Antibody mutations at a helical surface of an Mrr-like domain

A tryptophan on a helix, its broad indole ring flanked by arginines and glutamines, is the most distinctive residue of this site. The target is a restriction system protein with an Mrr-like N-terminal domain, from Hyphomicrobiales, and the sequence shown may cover only one domain. The binder is an antibody Fv, with heavy chain (HC) and light chain (LC) each numbered sequentially. All structures and outcomes described here come from computation, and none from experiment.

Target sequence: MPIASRATYCRWVQNALTALGPSTPKTVYDWIRKNEAVPAADLSGLTSDGENLFEKEVRFARWQLRQEGTIISPKRGIWVLK

Starting design: VH: QVQLQQSGAELVKPGASVKLSCKASGYTFTSRYMYWVKQRPGQGLEWIGEINLRNGKTNFNEKFKSKATLTVDKSSSTAYMQLSSLTSEDSAVYYCTRIWPTSYWGQGTLVTVSA VL: DIQMTQSPASLSVSVGETVTITCRASENIDYDLAWYQQKQGKSPQLLVYAASFLADGVPSRFSGSGSGTQYSLKINSLQSEDFGSYYCQHEWGPDSTFGGGTKLEIK

Predicted structure:
Amino acid sequence: MPIASRATYCRWVQNALTALGPSTPKTVYDWIRKNEAVPAADLSGLTSDGENLFEKEVRFARWQLRQEGTIISPKRGIWVLK
Amino acid sequence: QVQLQQSGAELVKPGASVKLSCKASGYTFTSRYMYWVKQRPGQGLEWIGEINLRNGKTNFNEKFKSKATLTVDKSSSTAYMQLSSLTSEDSAVYYCTRIWPTSYWGQGTLVTVSA
Amino acid sequence: DIQMTQSPASLSVSVGETVTITCRASENIDYDLAWYQQKQGKSPQLLVYAASFLADGVPSRFSGSGSGTQYSLKINSLQSEDFGSYYCQHEWGPDSTFGGGTKLEIK
Repeated sequence: MPIASRATYCRWVQNALTALGPSTPKTVYDWIRKNEAVPAADLSGLTSDGENLFEKEVRFARWQLRQEGTIISPKRGIWVLK
Repeated sequence: QVQLQQSGAELVKPGASVKLSCKASGYTFTSRYMYWVKQRPGQGLEWIGEINLRNGKTNFNEKFKSKATLTVDKSSSTAYMQLSSLTSEDSAVYYCTRIWPTSYWGQGTLVTVSA
Repeated sequence: DIQMTQSPASLSVSVGETVTITCRASENIDYDLAWYQQKQGKSPQLLVYAASFLADGVPSRFSGSGSGTQYSLKINSLQSEDFGSYYCQHEWGPDSTFGGGTKLEIK
């Protein structure tokens, strides 16, 4: 389980897209790693099935924000803050 | 309790149009996406498109862009899908759904296109 | 259009067995994959979203995994209520596509 909350991850994604404009997932992951106070345990952690904990939570946050209409994907691989 | 109630079965002739409804209850209708899904008898699922219930913006599977029109009436908490220029290929069950934060599916509306 | 290829198309298994269903996307979909279960005569239900997150109320015997173009749904210790059809779906980009489905039948 990540130390930072899902609400925090959602905020981090929105911050990244505000700063970057339209971006790929990798660009968002890298921006958050560099620019947000991500707990070290989240950055280095693995899920119970061995996936990168931080990237998995960012992806979940993106998926949730898309369902809520906060983010759109106008092109494959591009996330845009609405 | 959240519920998506779809309109009843339709028997229509080729070339006609039909408008299906999906009424949401027990939920804030305007804050989430609504998806529409087609399932022909004995076949798999096809994504038709989505509508943002807050602002009415839509995205479609390219296959359905000229077939389906999605709208929403916020005052009645009802989403609509109109299917135009019906052919036998349009005979199917049509579902409305939203999957976040908890998955809710309408019961499906059977559309039968018969000469 | 991103094509989603499911395999197998059907599978005949016994209660208690472990089942793996696979889904291949024609392009990288970067974990943007959901799994749905549909029992005979019923509406589909979400099982897994974002490749590996279980939906509320889904038993822990279900698990999703994968990355890139290759994804799997695993059902450990199959129960009688697990028979039905399973579909993967991507939401990568402005559109979405379902896989062709996998029918899971009692042996």

Initially, target Trp63 lies against HC Ile99, HC Trp100 and LC Tyr49, while HC Glu50, LC Asp32 and LC Asp95 form salt bridges with target Arg66, Arg62 and Arg76, respectively. Each mutant is made from, and compared with, the working design, meaning the best so far.

1. With aspartate in place of HC Asn52, in CDR-H2, predicted affinity rises. The asparagine only grazes target Gly69, whereas the aspartate, similar in shape but charged, forms a salt bridge with target Lys82. That pairing probably explains the gain, although LC Trp92 also acquires a backbone hydrogen bond to target Arg76. This mutant becomes the working design.

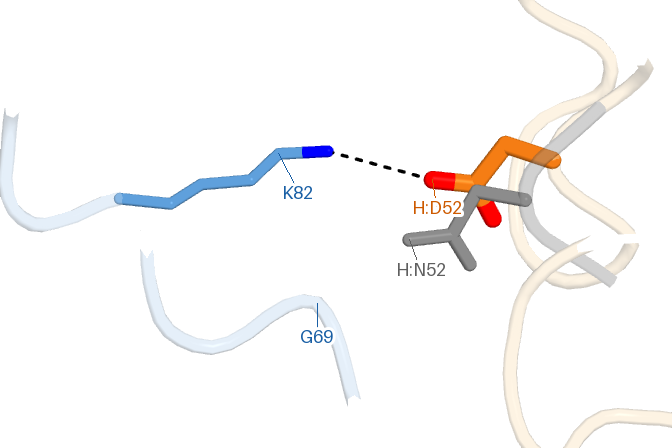
Aspartate in place of HC Asn52 near target Gly69 and Lys82, with the old side chain gray, the new one orange and target residues blue. Throughout, dashed lines are the polar contacts of just the one model drawn; the text follows the consensus of the predictions, so the two can differ.

2. Threonine in place of LC Gly93, in CDR-L3, is disfavored by the calculation. Glycine hydrogen-bonds to target Arg66 through its backbone, but the mutant cannot be placed reliably on the target. Threonine branches close to the main chain, which may strain this loop. Glycine stays.

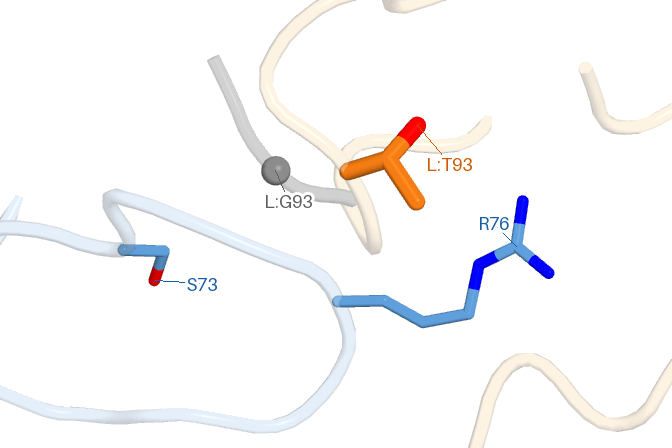
Threonine in place of LC Gly93, with target Ser73 and Arg76.

3. Tyrosine in place of LC Gly93 leaves computed binding about level, and is not adopted. The ring rests against target Ser73 and Pro74, perhaps offsetting the lost hydrogen bonds from LC Gly93 to target Arg66 and from LC Glu91 to target Gln67. Since a large residue fits, threonine's difficulty seems to be shape more than size.

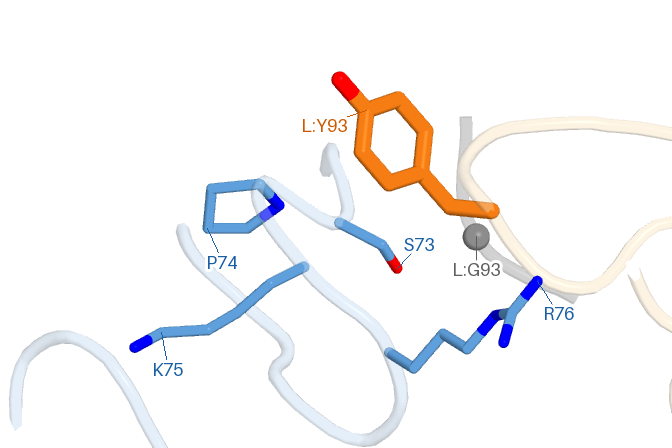
Tyrosine in place of LC Gly93, beside target Ser73, Pro74, Lys75 and Arg76.

4. Serine in place of LC Asp30, in CDR-L1, makes computed binding go down. In the working design, the aspartate has only slight contact with target Pro25, Tyr29 and Arg59; serine brushes Arg59 alone. The negative charge may help near this arginine even without a close pairing, and LC Trp92 also loses its backbone bond to target Arg76. Aspartate is retained.

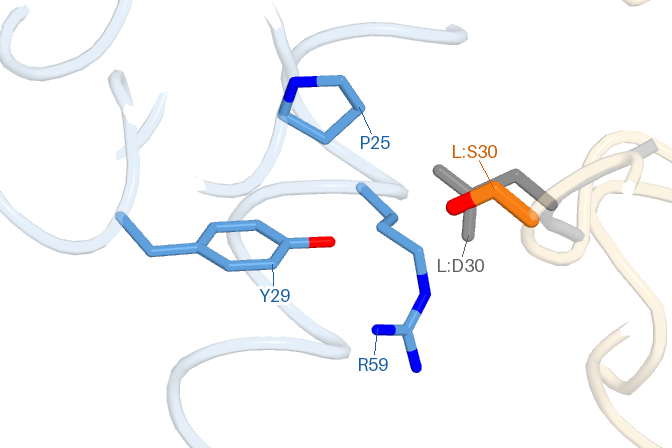
Serine in place of LC Asp30, with target Pro25, Tyr29 and Arg59.

5. Glutamine in place of HC Tyr33, in CDR-H1, is neither superior nor inferior by the score. The tyrosine skims target Arg66, Gln67 and Ile72, while glutamine settles against target Gly69 and the neighboring HC Arg32 loses its packing. The ring appears dispensable, but the working design is unchanged.

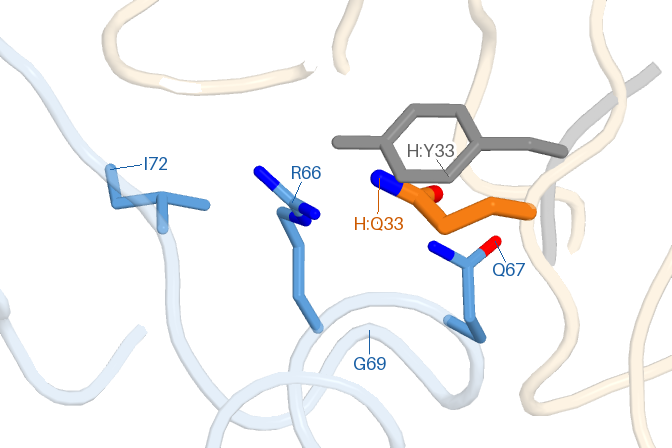
Glutamine in place of HC Tyr33, among target Arg66, Gln67, Gly69 and Ile72.

6. With serine in place of LC Trp92, in CDR-L3, predicted affinity holds steady. Tryptophan covers target Arg62, Arg76 and Gly77 and makes a backbone hydrogen bond to Arg76, which serine scarcely reaches. The contacts do not explain why so much can be removed at no evident cost. The mutation is set aside.

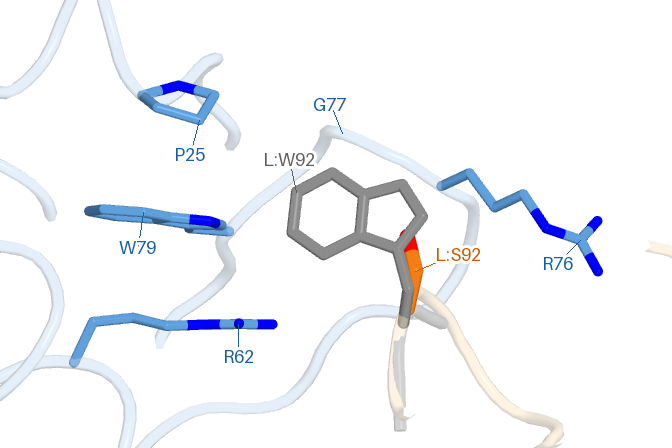
Serine in place of LC Trp92, with target Arg62, Arg76 and Gly77.

7. Aspartate in place of HC Arg32, in CDR-H1, is far less likely to bind, by the model. Arginine lies along target Gln67, Glu68 and Gly69, whereas the mutant has no dependable modelled placement. A short acidic side chain would give up that packing and might be repelled by Glu68. Arginine remains.

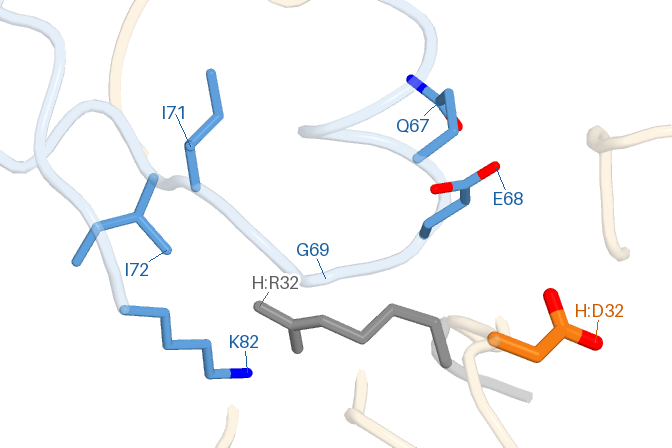
Aspartate in place of HC Arg32, near target Gln67, Glu68 and Gly69.

8. Phenylalanine in place of HC Arg32 ties with the working design in the calculation, and is not kept. The ring still covers target Glu68 and Gly69. Nearby, HC Arg54 gains a hydrogen bond to the backbone of target Gly69 but approaches the similarly charged target Lys82. HC position 32 thus seems to need bulk, or the absence of an acid, more than a positive charge.

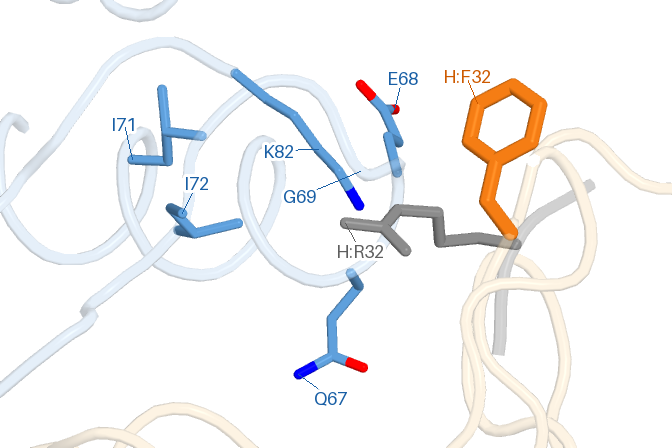
Phenylalanine in place of HC Arg32, near target Gln67, Glu68 and Gly69.

9. Methionine in place of LC Phe53, in CDR-L2, has little effect on computed binding. Phenylalanine touches target Arg6, Lys56 and Phe60, of which methionine keeps only Phe60. LC Ala50 replaces LC Tyr49 against that ring, and LC Tyr31 gains a hydrogen bond to target Glu51, so small rearrangements may compensate. Phenylalanine stays.

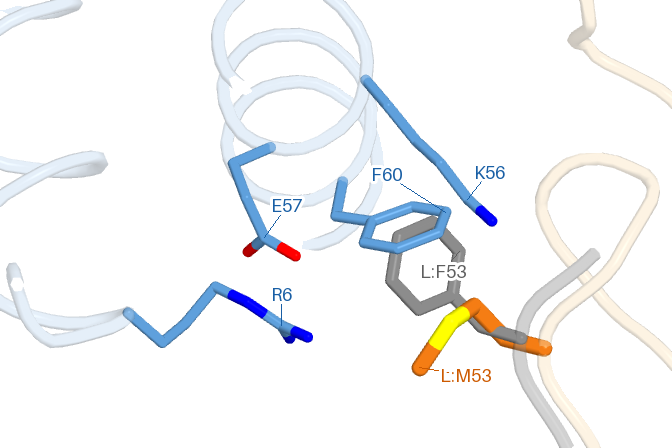
Methionine in place of LC Phe53, with target Arg6, Lys56 and Phe60.

10. With arginine in place of HC Trp100, in CDR-H3, predicted affinity falls sharply. Tryptophan spans target Phe60, Trp63, Gln64, Gln67 and Glu68 and hydrogen-bonds to Glu68; with arginine, no convincing complex emerges. A flexible, charged chain is presumably a poor substitute for a ring on this partly aromatic surface, despite the nearby acid. The mutation is dropped.

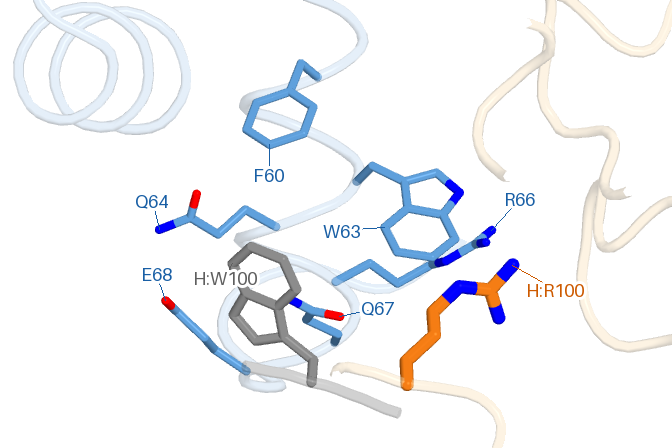
Arginine in place of HC Trp100, facing target Phe60, Trp63, Gln64, Gln67 and Glu68.

11. Glycine in place of HC Asp52 is inferior by the score. It removes the carboxylate that pairs with target Lys82, may loosen CDR-H2, and leaves the binding geometry uncertain. Aspartate, which is retained, outperforms both asparagine and glycine, suggesting that its charge matters.

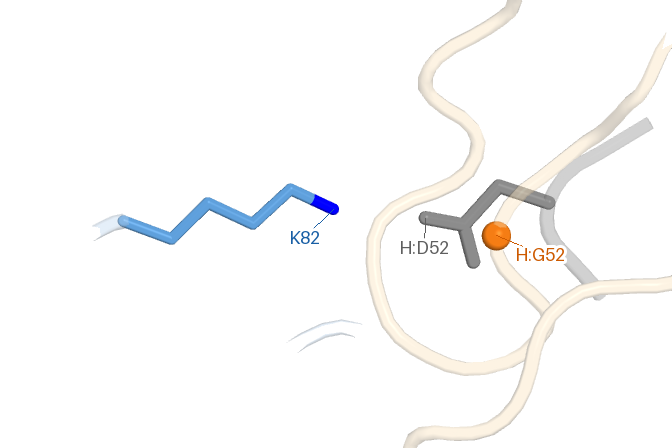
Glycine in place of HC Asp52, with target Lys82.

12. Leucine in place of LC Glu27, in CDR-L1, is about as likely to bind, by the model. Both side chains only brush target Arg76, so the glutamate apparently contributes little from this peripheral position. The working design stands.

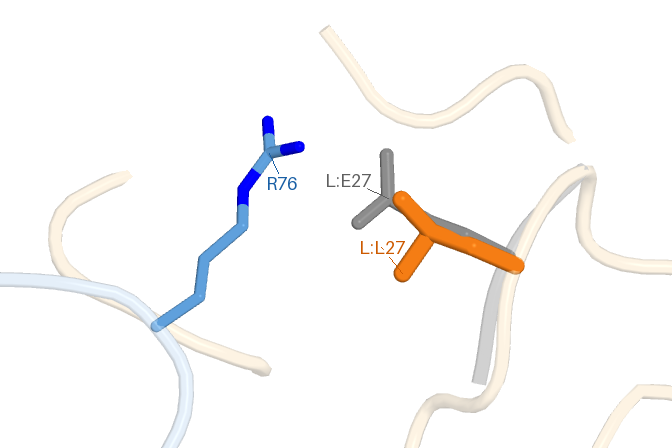
Leucine in place of LC Glu27, with target Arg76.

13. Histidine in place of HC Tyr33 leaves predicted affinity essentially unchanged. It exchanges the tyrosine's glancing contacts for a hydrogen bond to the backbone of target Arg66, while HC Arg32 loses its packing against target Gln67. As with glutamine, the position seems tolerant of polar replacements, and tyrosine stays.

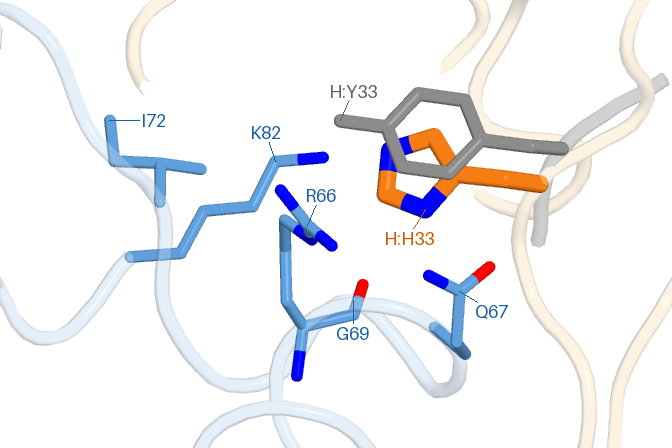
Histidine in place of HC Tyr33, among target Arg66, Gln67, Gly69 and Ile72.

14. Tyrosine in place of HC Trp100 is strongly favored by the calculation. It preserves the packing against target Trp63, Gln64, Gln67 and Glu68 and the hydrogen bond to Glu68, but no longer reaches Phe60. Some contacts disappear elsewhere, including the bond from LC Glu91 to target Gln67, so the contacts alone do not explain the gain. The smaller ring may sit more comfortably while keeping the aromatic face that arginine lacks. Tyrosine is carried forward.

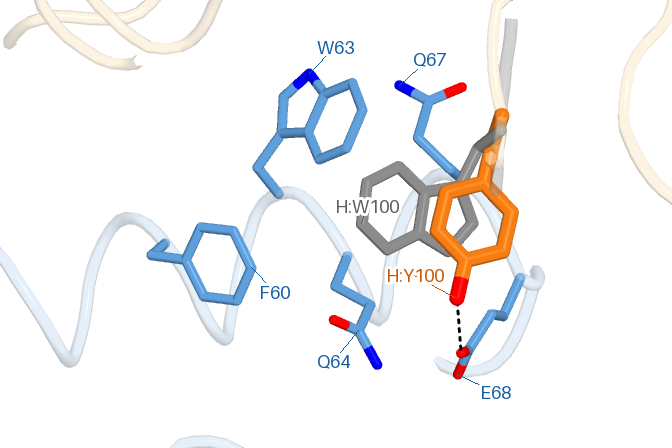
Tyrosine in place of HC Trp100, facing target Phe60, Trp63, Gln64, Gln67 and Glu68.

15. With aspartate in place of HC Lys57, in CDR-H2, computed binding goes up. The lysine has no persistent contact with the target, whereas the aspartate joins HC Asp52 in pairing with target Lys82. Reversing the charge plausibly adds attraction and removes some repulsion at once. The mutation enters the working design.

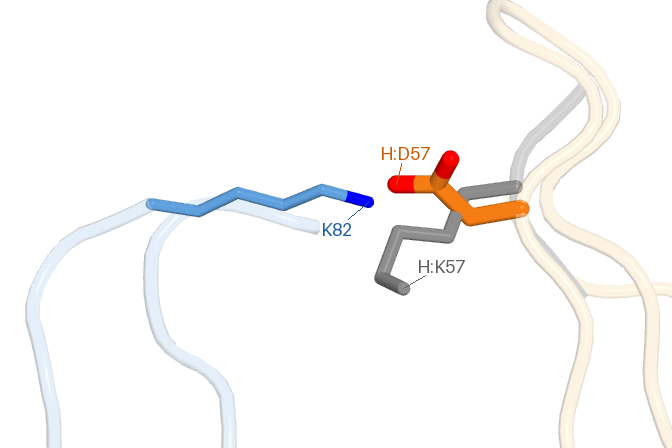
Aspartate in place of HC Lys57, with target Lys82.

16. Lysine in place of LC Tyr31, in CDR-L1, is superior by the score. Like tyrosine, it lies against target Arg59, but it also forms a salt bridge with target Glu51. New hydrogen bonds link the LC Ala50 backbone to target Arg59 and LC Ser52 to target Glu51. Together these appear to outweigh the like charge of Arg59 and the loosening of HC Ile99 and LC Gly93. Lysine is adopted.

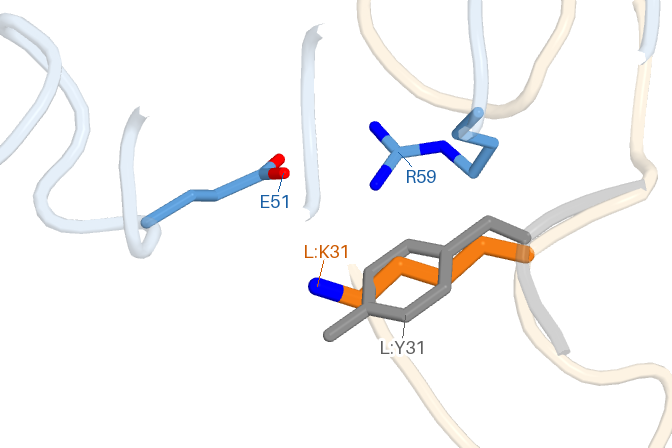
Lysine in place of LC Tyr31, with target Glu51 and Arg59.

17. Glutamate in place of LC Asp95, in CDR-L3, makes no clear difference to predicted affinity. The longer side chain loses the salt bridge with target Arg76 and finds no lasting partner. LC Glu27 pairs with that arginine instead, which may account for the even result. Aspartate is kept.

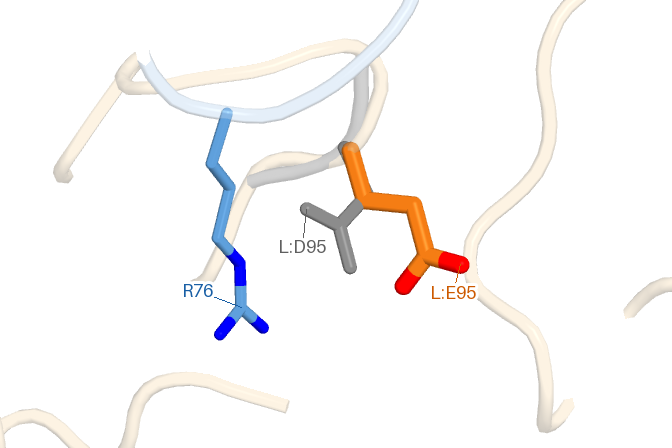
Glutamate in place of LC Asp95, with target Arg76.

The best design overall is mutant 16, which carries HC Asp52, HC Asp57, HC Tyr100 and LC Lys31. It is far superior to the starting design by the score, and its interface is modelled with confidence.

Final design: VH: QVQLQQSGAELVKPGASVKLSCKASGYTFTSRYMYWVKQRPGQGLEWIGEIDLRNGDTNFNEKFKSKATLTVDKSSSTAYMQLSSLTSEDSAVYYCTRIYPTSYWGQGTLVTVSA VL: DIQMTQSPASLSVSVGETVTITCRASENIDKDLAWYQQKQGKSPQLLVYAASFLADGVPSRFSGSGSGTQYSLKINSLQSEDFGSYYCQHEWGPDSTFGGGTKLEIK

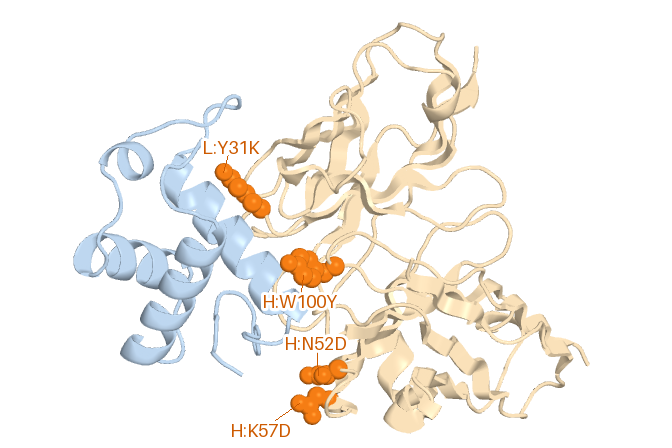
The whole final complex, with the target pale blue, the binder pale orange and side chains that differ from the start as orange spheres.

The predictions favor an aromatic center surrounded by matched charges. Target Trp63, Gln64, Gln67 and Glu68 are best met by a ring at HC position 100, with tyrosine preferred to tryptophan. HC Ile99, LC Tyr49 and LC Phe53 complete the cover over target Trp63 and Phe60. Target Lys82 favors aspartates at HC positions 52 and 57, and target Glu51 a lysine at LC position 31. The acids facing target Arg62, Arg66 and Arg76 (LC Asp32, HC Glu50 and LC Asp95) persist in the final model, though none is shown to be essential.

The calculation disfavors arginine at HC position 100, aspartate at HC position 32, glycine at HC position 52, serine at LC position 30 and threonine at LC position 93. HC position 33 and LC positions 27, 53 and 92 tolerate the replacements tried, so extensive contact in a model need not mean that a side chain is required.